# A nanobody interface on a TIGR01244 family phosphatase

Charged side chains, backbone polar groups and hydrophobic residues lie close together at this site, which spans helices, strands and loops of a TIGR01244 family phosphatase from Gammaproteobacteria. A binder has to cover the nonpolar surface while replacing the hydrogen bonds that polar groups lose when water is displaced.

Target sequence: MDIRKLDDTLSVSPQVTPADVEQIAKAGFRTLISNRPEGEGADQPATDELADAARKHGLDWVYMPVAPGNITDADIANFRQFLESAAGPALAFCRTGTRCTKLWAFSNAQRGDIDALLRTAGAAGYDLTDQRERMVGLANTR

Starting nanobody (VHH): EVQLVESGGGVVQPGGSLRLSCVASRIDVSLYAMAWYRQTPGNQRDWLATISSSGYLKYADSVKGRFTVSRDNAKNTVYLQMNSLRPEDTALYYCRDLSTLYWGQGTLVTVSS

This is the structural model for those sequences.
């Protein structure tokens, strides 16, 4: 289990397993978010199995799939709106954590320092420097 | 499919109180995080309050101390108690299932002298 903190509200991870969920709850997370579409990988745990494990351990389960290589403005808006409402710290996962981290960076582009967002992502192991132009564009829109 | 039906909206004077209800079907509200939002014309829906599946509560600063979210599992219902209402609280109020991201239909609250 490889949890990478981005800020006080969100951490990200590569794919988690049903066995990881108890430890995620004990670490103080209140919400488990999947950004990974069902059936994307052969070794991917079933979404229902993860959802059941999350509920068993008192975590809120959220399925918010985002296609690899195609994060839309609607995906970003939906993720940002959800994070505002989440009670307590959330853990988001996809295959590697990259999509989750992009969603976080894009969601914060309007109110954040873009260079600081890129540095935070890099410190967590996610090089998003090629996304700067998109983040600048998001910062100039609502 | 999940259905969320809000009720309890109406017209109230400033300083008054209302209790909104959100009755759910096809989900068990005890198992999901539930939230309340409101919307004025021409604006995005603003988040107000969340109750997690385990009972943790979170409120927007604009309503903290005046609004209370609660849940009655036996009735499969989420409530929003609104006290000390102000004209700026006039809006269409929605509940939302945060696990599946479904919205209710909305109930109108008007705060007016």
């Amino acid at each position: 289990m490889d949890i990478r903190k981005l800020d006080d509200t969100l951490s990200v991870s590569p794919q988690v397993t049903p066995a990881d969920v108890e430890q995620i709850a004990k670490a103080g997370f209140r919400t488990l978010i999947s950004n990974r579409p069902e059936g994307e990988g052969a070794d991917q745990p079933a979404t229902d199995e993860l959802a059941d494990a999350a509920r068993k351990h008192g975590l809120d389960w959220v399925y918010m799939p985002v296609a690899p290589g195609n994060i839309t403005d609607a995906d970003i808006a939906n993720f940002r709106q959800f994070l505002e409402s989440a009670a307590g710290p959330a853990l988001a996962f996809c295959r590697t954590g990259t999509r989750c981290t992009k969603l976080w960076a894009f969601s914060n582009a309007q109110r954040g320092d873009i260079d600081a967002l890129l540095r935070t992502a890099g410190a967590a192991g996610y090089d998003l420097t090629d996304q700067r132009e998109r983040m600048v564009g998001l910062a100039n829109t609502r | 499919e999940v259905q969320l039906v809000e009720s309890g909206g109406g017209v109230v004077q400033p300083g008054g109180s209302l209790r909104l209800s959100c009755v759910a079907s096809r989900i068990d509200v005890s198992l999901y995080a539930m939230a309340w939002y409101r919307q004025t014309p021409g604006n995005q829906r603003d988040w107000l309050a969340t109750i997690s599946s385990s009972g943790y509560l979170k409120y927007a600063d604009s309503v903290k101390g005046r609004f209370t979210v609660s849940r009655d599992n036996a009735k499969n219902t989420v409530y929003l108690q609104m006290n000390s209402l102000r004209p700026e609280d006039t809006a269409l109020y929605y509940c939302r299932d945060l696990s599946t991201l479904y919205w209710g239909q909305g109930t109108l609250v008007t705060v007016s002298s």

All structures and verdicts here came from prediction, and no affinity was measured. Residues are numbered sequentially along each chain, without an antibody numbering scheme. Every change was made in the nanobody, and each candidate was compared with its parent, the best design at that point.

At the start, the binder's CDR2 loop hydrogen-bonded to target R30, D60 and the backbone from E84 to A86. CDR1 rested against target R55 and D60, CDR3 met target W61, M64 and F82, and the framework covered target Q81, E84 and S85.

## The target's D60–Y63 strand and R55

S52K with S99D gave a far poorer predicted binder. In the parent, S52 in CDR2 had grazed target D60 and A87, while S99 in CDR3 had hydrogen-bonded to the backbone of target W61. The candidate could not be placed reliably. Either new charge may have been hard to accommodate where a small, neutral serine had been.

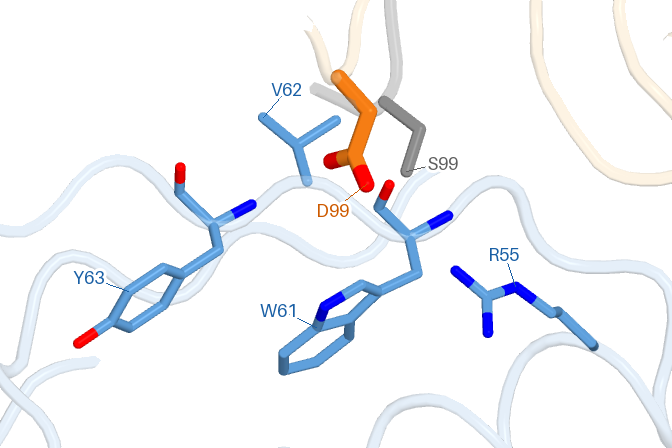
S99D overlaid on the parent's pose, with the old side chain gray, the new one orange, and target R55, W61, V62 and Y63 blue. Only one of the repeated predictions is pictured each time, with dashes for its possible hydrogen bonds; some don't hold up in repeat predictions, and the text doesn't count them.

L31E left predicted binding about the same, and the parent was kept. Leucine and glutamate at this CDR1 position both only brushed target R55, so the opposite charges formed no salt bridge.

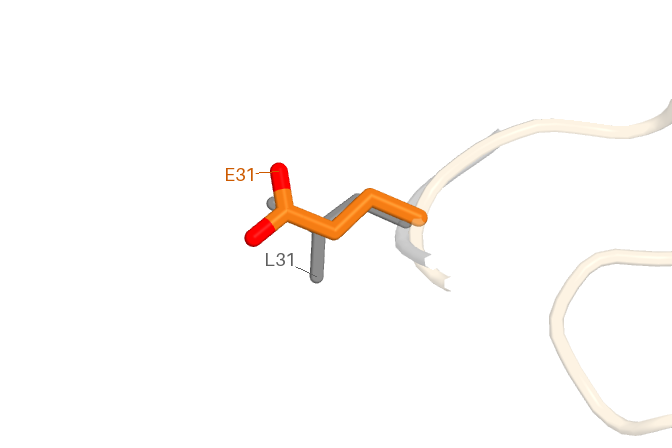
L31E, with no target residue near enough to draw.

D28A, L31N and T100G together were computed to be neutral and were not retained. Binder positions 28 in CDR1 and 100 in CDR3 had no lasting target contact before or after, and N31 stayed at the fringe of target R55.

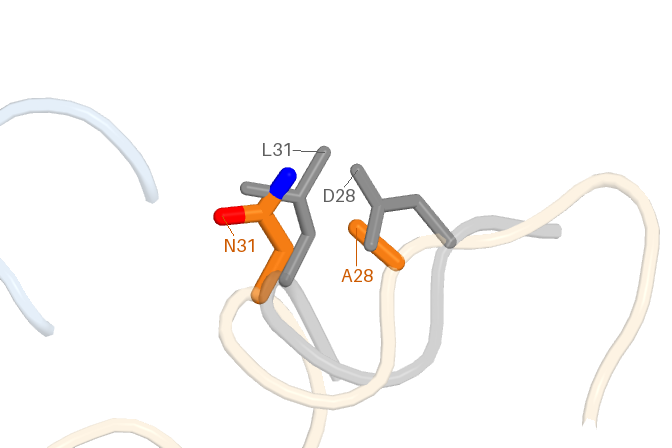
L31N and D28A, with no target residue in drawing range.

## CDR2 and its neighbors, facing target R30, D60 and F82–A87

With S52E and Y56L in CDR2, the candidate was expected to be a much weaker binder. No dependable pose emerged. Leucine removed the ring that had lain against target R30, and glutamate brought negative charge to a position near target D60. Either could have contributed.

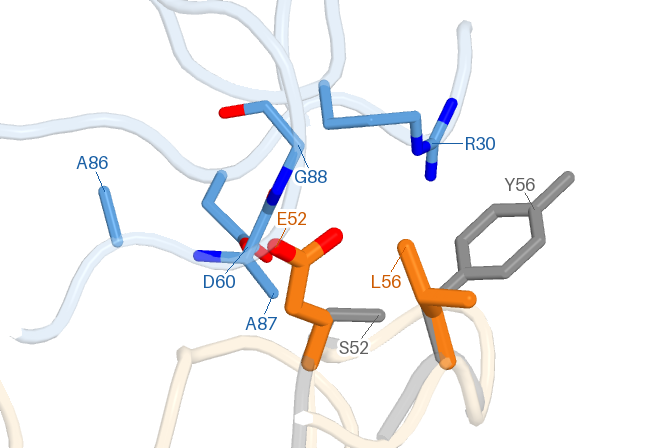
S52E and Y56L overlaid on the parent's pose near target R30, D60 and A87.

T50H plus S54T was computed to be strongly unfavorable. These CDR2 hydroxyls had made hydrogen bonds, T50 to the backbone of target S85 and S54 to target R30. A histidine ring or an extra methyl might have disturbed that geometry, but the pose was too uncertain to tell.

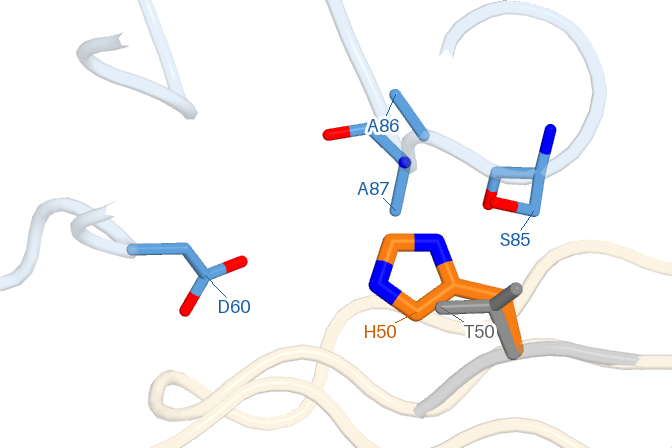
T50H overlaid on the parent's pose beside target D60, S85, A86 and A87.

Combining L31W, A33D and K58Y produced a far poorer predicted binder, with no trustworthy placement. The parent's K58 had hydrogen-bonded to the backbone of target E84 and A86, an arrangement suited to a flexible lysine and probably hard for tyrosine to copy. A33D also put an acid where alanine had touched target D60, while L31W added bulk near target R55.

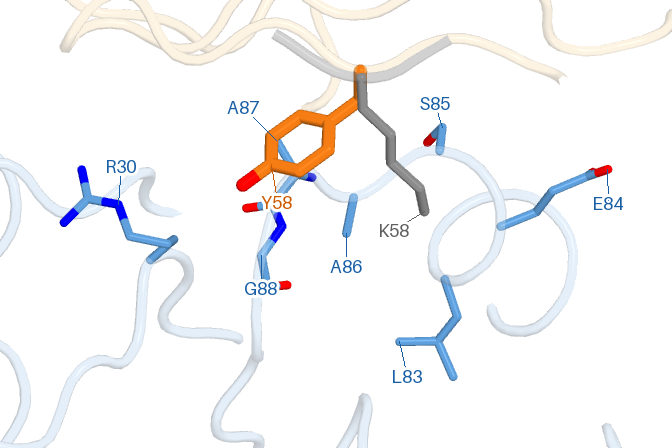
K58Y overlaid on the parent's pose, with target R30 and L83 through G88.

S53R and L98Y were expected to weaken binding greatly. Binder S53 had held target D60 through both backbone and side-chain hydrogen bonds, and L98 in CDR3 had sat against target F82. Although arginine and tyrosine look chemically compatible with those partners, no reliable complex resulted, perhaps because one or both were too large.

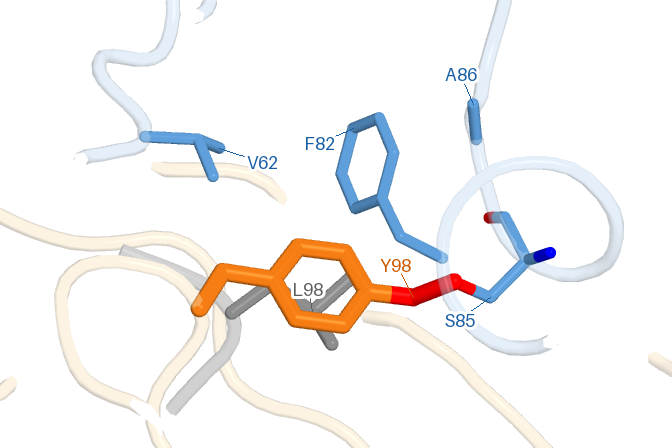
L98Y with target V62, F82, S85 and A86.

The pair Y56W and S99F was computed to be highly unfavorable, leaving the pose unresolved. Tryptophan enlarged the ring that had rested on target R30. Phenylalanine removed the hydroxyl of a serine bonded to the backbone of target W61, possibly leaving that backbone without a partner.

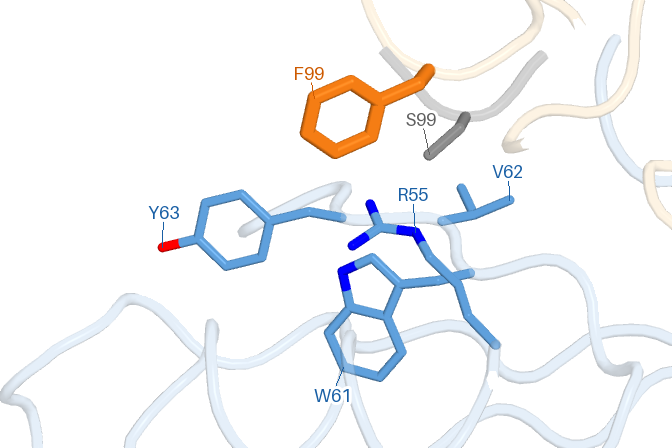
S99F with target R55, W61, V62 and Y63.

S52E alone made a much poorer predicted binder, again without a dependable pose. Serine's contact with target D60 and A87 had been slight, so crowding or repulsion from D60 seemed likelier than a lost interaction. This change was enough to account for the earlier S52E and Y56L result, leaving the effect of Y56L unknown.

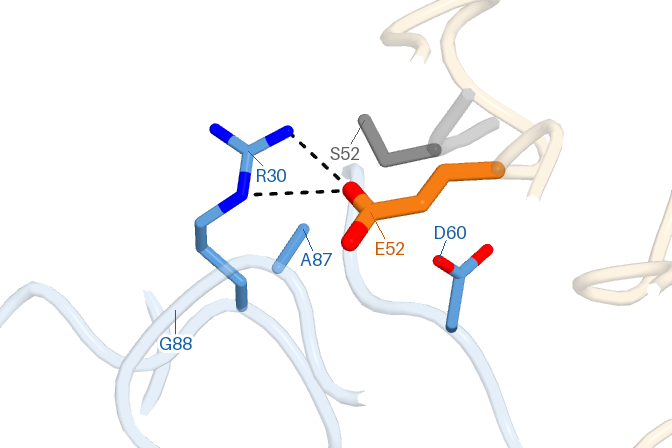
S52E with target R30, D60, A87 and G88.

A candidate carrying A33G, T50V and L98R was expected to bind far more weakly. It lacked the methyl that had met target D60 and the hydroxyl that had bonded to target S85, and it replaced the leucine against target F82 with a charged residue. Its placement was uncertain, and the three effects could not be separated.

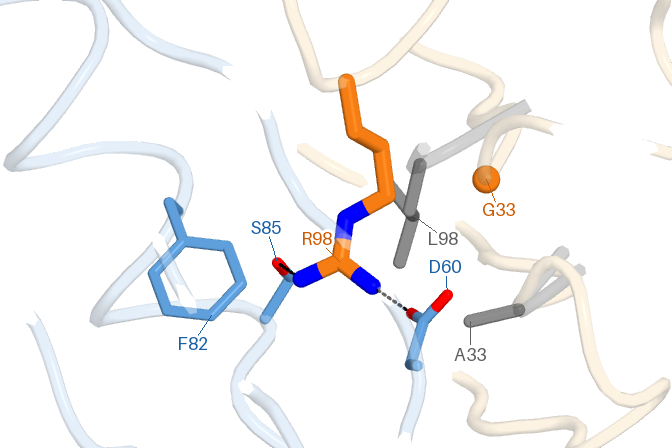
L98R and A33G with target D60, F82 and S85.

## CDR3 and CDR1, facing target R55–M64 and N78–F82

T50M, R96L and L101V were together computed to be very unfavorable, and gave no credible pose. In CDR3, R96 had only skimmed target N78 and Q81, while L101 had leaned on target M64. Loss of the T50 hydroxyl was again a plausible cause, although that position was never changed alone.

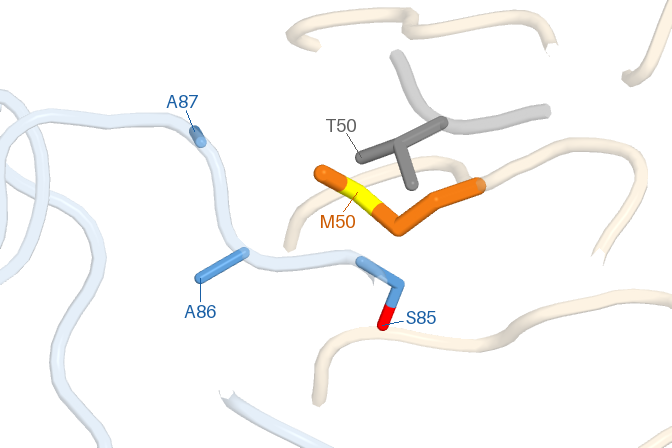
T50M with target S85, A86 and A87.

Y32Q, A33P and L101F yielded a better predicted binder, which became the parent. Q32 gave up tyrosine's packing against target R55, while P33 kept the contact with target D60 and F101 that with target M64. Elsewhere, binder S54 gained a hydrogen bond to the backbone of target G58, and binder Y56 gained one to target R30. Proline may have stiffened CDR1, and phenylalanine may have covered the methionine better, but no change was isolated.

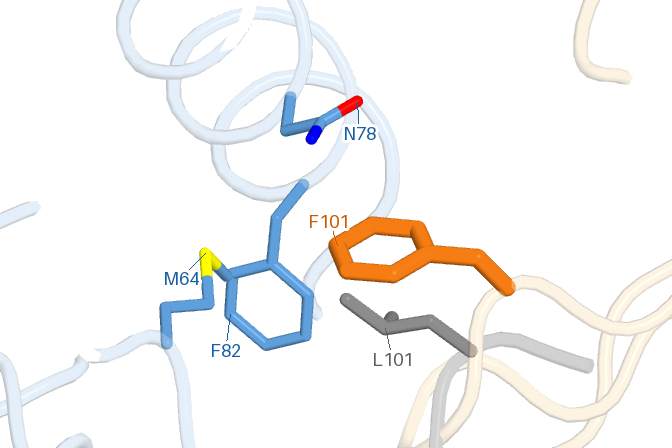
L101F with target M64, N78 and F82.

Adding Q32N and S54A was computed to be favorable, and both were carried forward. Q32 had lightly touched target R55 and D60, whereas N32 brushed only R55. A54 lost serine's hydrogen bond to the backbone of target G58, and the bond from binder S99 to target W61 also disappeared. The contacts did not explain the gain.

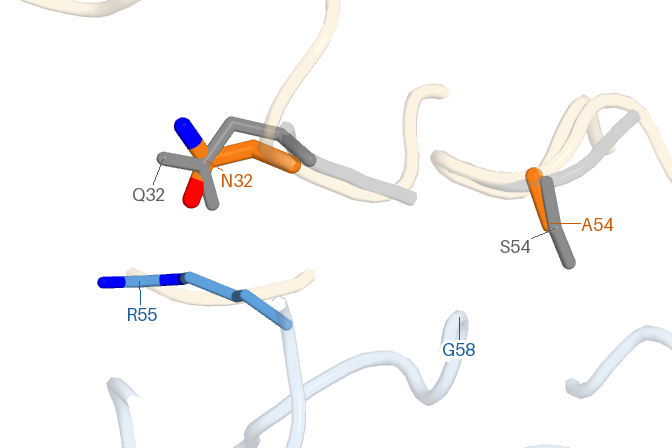
S54A and Q32N with target R55 and G58.

With T100Y, the candidate was expected to be a stronger binder, and it became the parent. Threonine had made no persistent contact, but tyrosine hydrogen-bonded to target W61 and lay against both W61 and Y63. Binder S99 regained its bond to the backbone of target W61 and added a backbone-to-backbone bond with target Y63, while binder F101 picked up target V62. The long aromatic side chain apparently helped seat CDR3 along the strand.

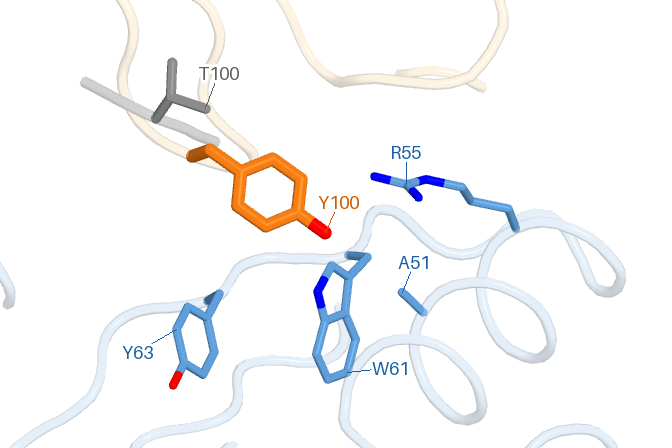
T100Y with target A51, R55, W61 and Y63.

## The target's arginines, R55 and R30

L31R made no appreciable difference to predicted binding and was not kept. Leucine had scarcely reached target R55, whereas arginine packed against it and hydrogen-bonded to it through the binder's backbone. The cost of bringing two positive side chains together may have offset those contacts.

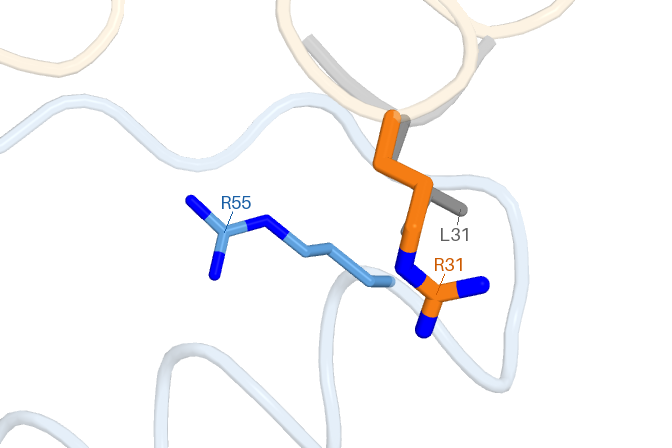
L31R with target R55.

P33A with Y56R was expected to bind about as well as the parent, which stayed in place. Alanine touched target D60 as proline had, suggesting that proline was not essential. R56 kept the packing on target R30 and added hydrogen bonds to the backbone of target R30 and A87, while the backbone of framework R45 bonded to target Q81. Repulsion between R56 and the nearby target R30 may have canceled the benefit.

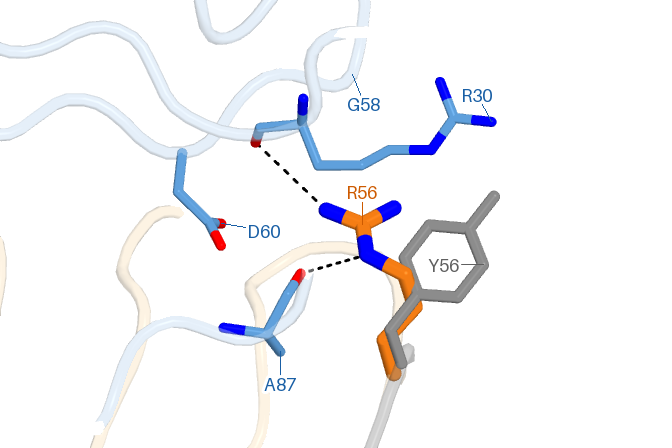
Y56R with target R30, G58, D60 and A87.

## Target D60 and the V62, M64 and F82 patch

S53T and F101I gave a poorer predicted binder and were discarded. T53 preserved both hydrogen bonds to target D60. Phenylalanine, however, had spanned target V62, M64 and F82, whereas isoleucine only grazed target N78, and binder Y100 also lost its packing on target W61. This pointed to F101I as the likelier cause, though it was not tested alone.

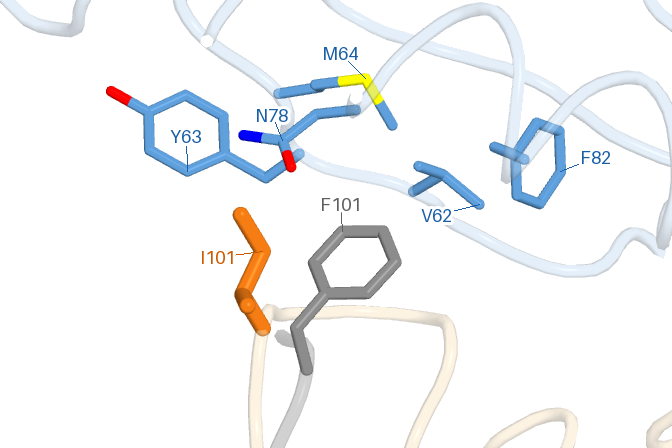
F101I with target V62, Y63, M64, N78 and F82.

## The whole interface

The best design was the T100Y candidate, which carried Y32N, A33P, S54A, T100Y and L101F relative to the start. It was a far better predicted binder than the starting nanobody, with a confidently modeled interface in which N32 also hydrogen-bonded to target R55.

Final sequence: EVQLVESGGGVVQPGGSLRLSCVASRIDVSLNPMAWYRQTPGNQRDWLATISSAGYLKYADSVKGRFTVSRDNAKNTVYLQMNSLRPEDTALYYCRDLSYFYWGQGTLVTVSS

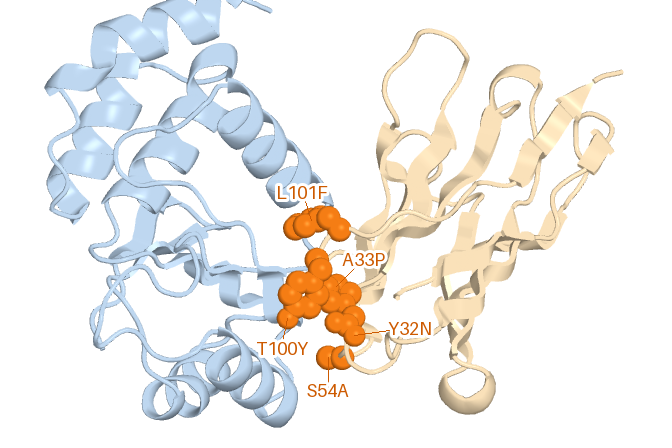
The final complex, with the target pale blue, the binder pale orange and the side chains that differ from the start as orange spheres.

The predictions favored a CDR3 lying along the target strand. Serine at binder position 99 bonded to the strand's backbone, tyrosine at 100 covered target W61 and Y63, and phenylalanine at 101 joined L98 on the hydrophobic patch of target V62, M64 and F82. Only T100Y was shown to help on its own.

In CDR2, they favored keeping a small serine at 52, hydroxyls at 50 and 53 for target S85 and D60, and lysine at 58 for the backbone of target E84 and A86, with framework W47 packed alongside. Alanine or proline suited position 33, and tyrosine or arginine suited 56, while changes at 31 brought no gain.

The clearest thing to avoid was glutamate at binder position 52. Bulky or charged replacements at 50, 53, 98 and 99, and loss of the ring at 101, also appeared in poorer predicted binders, although always alongside other changes.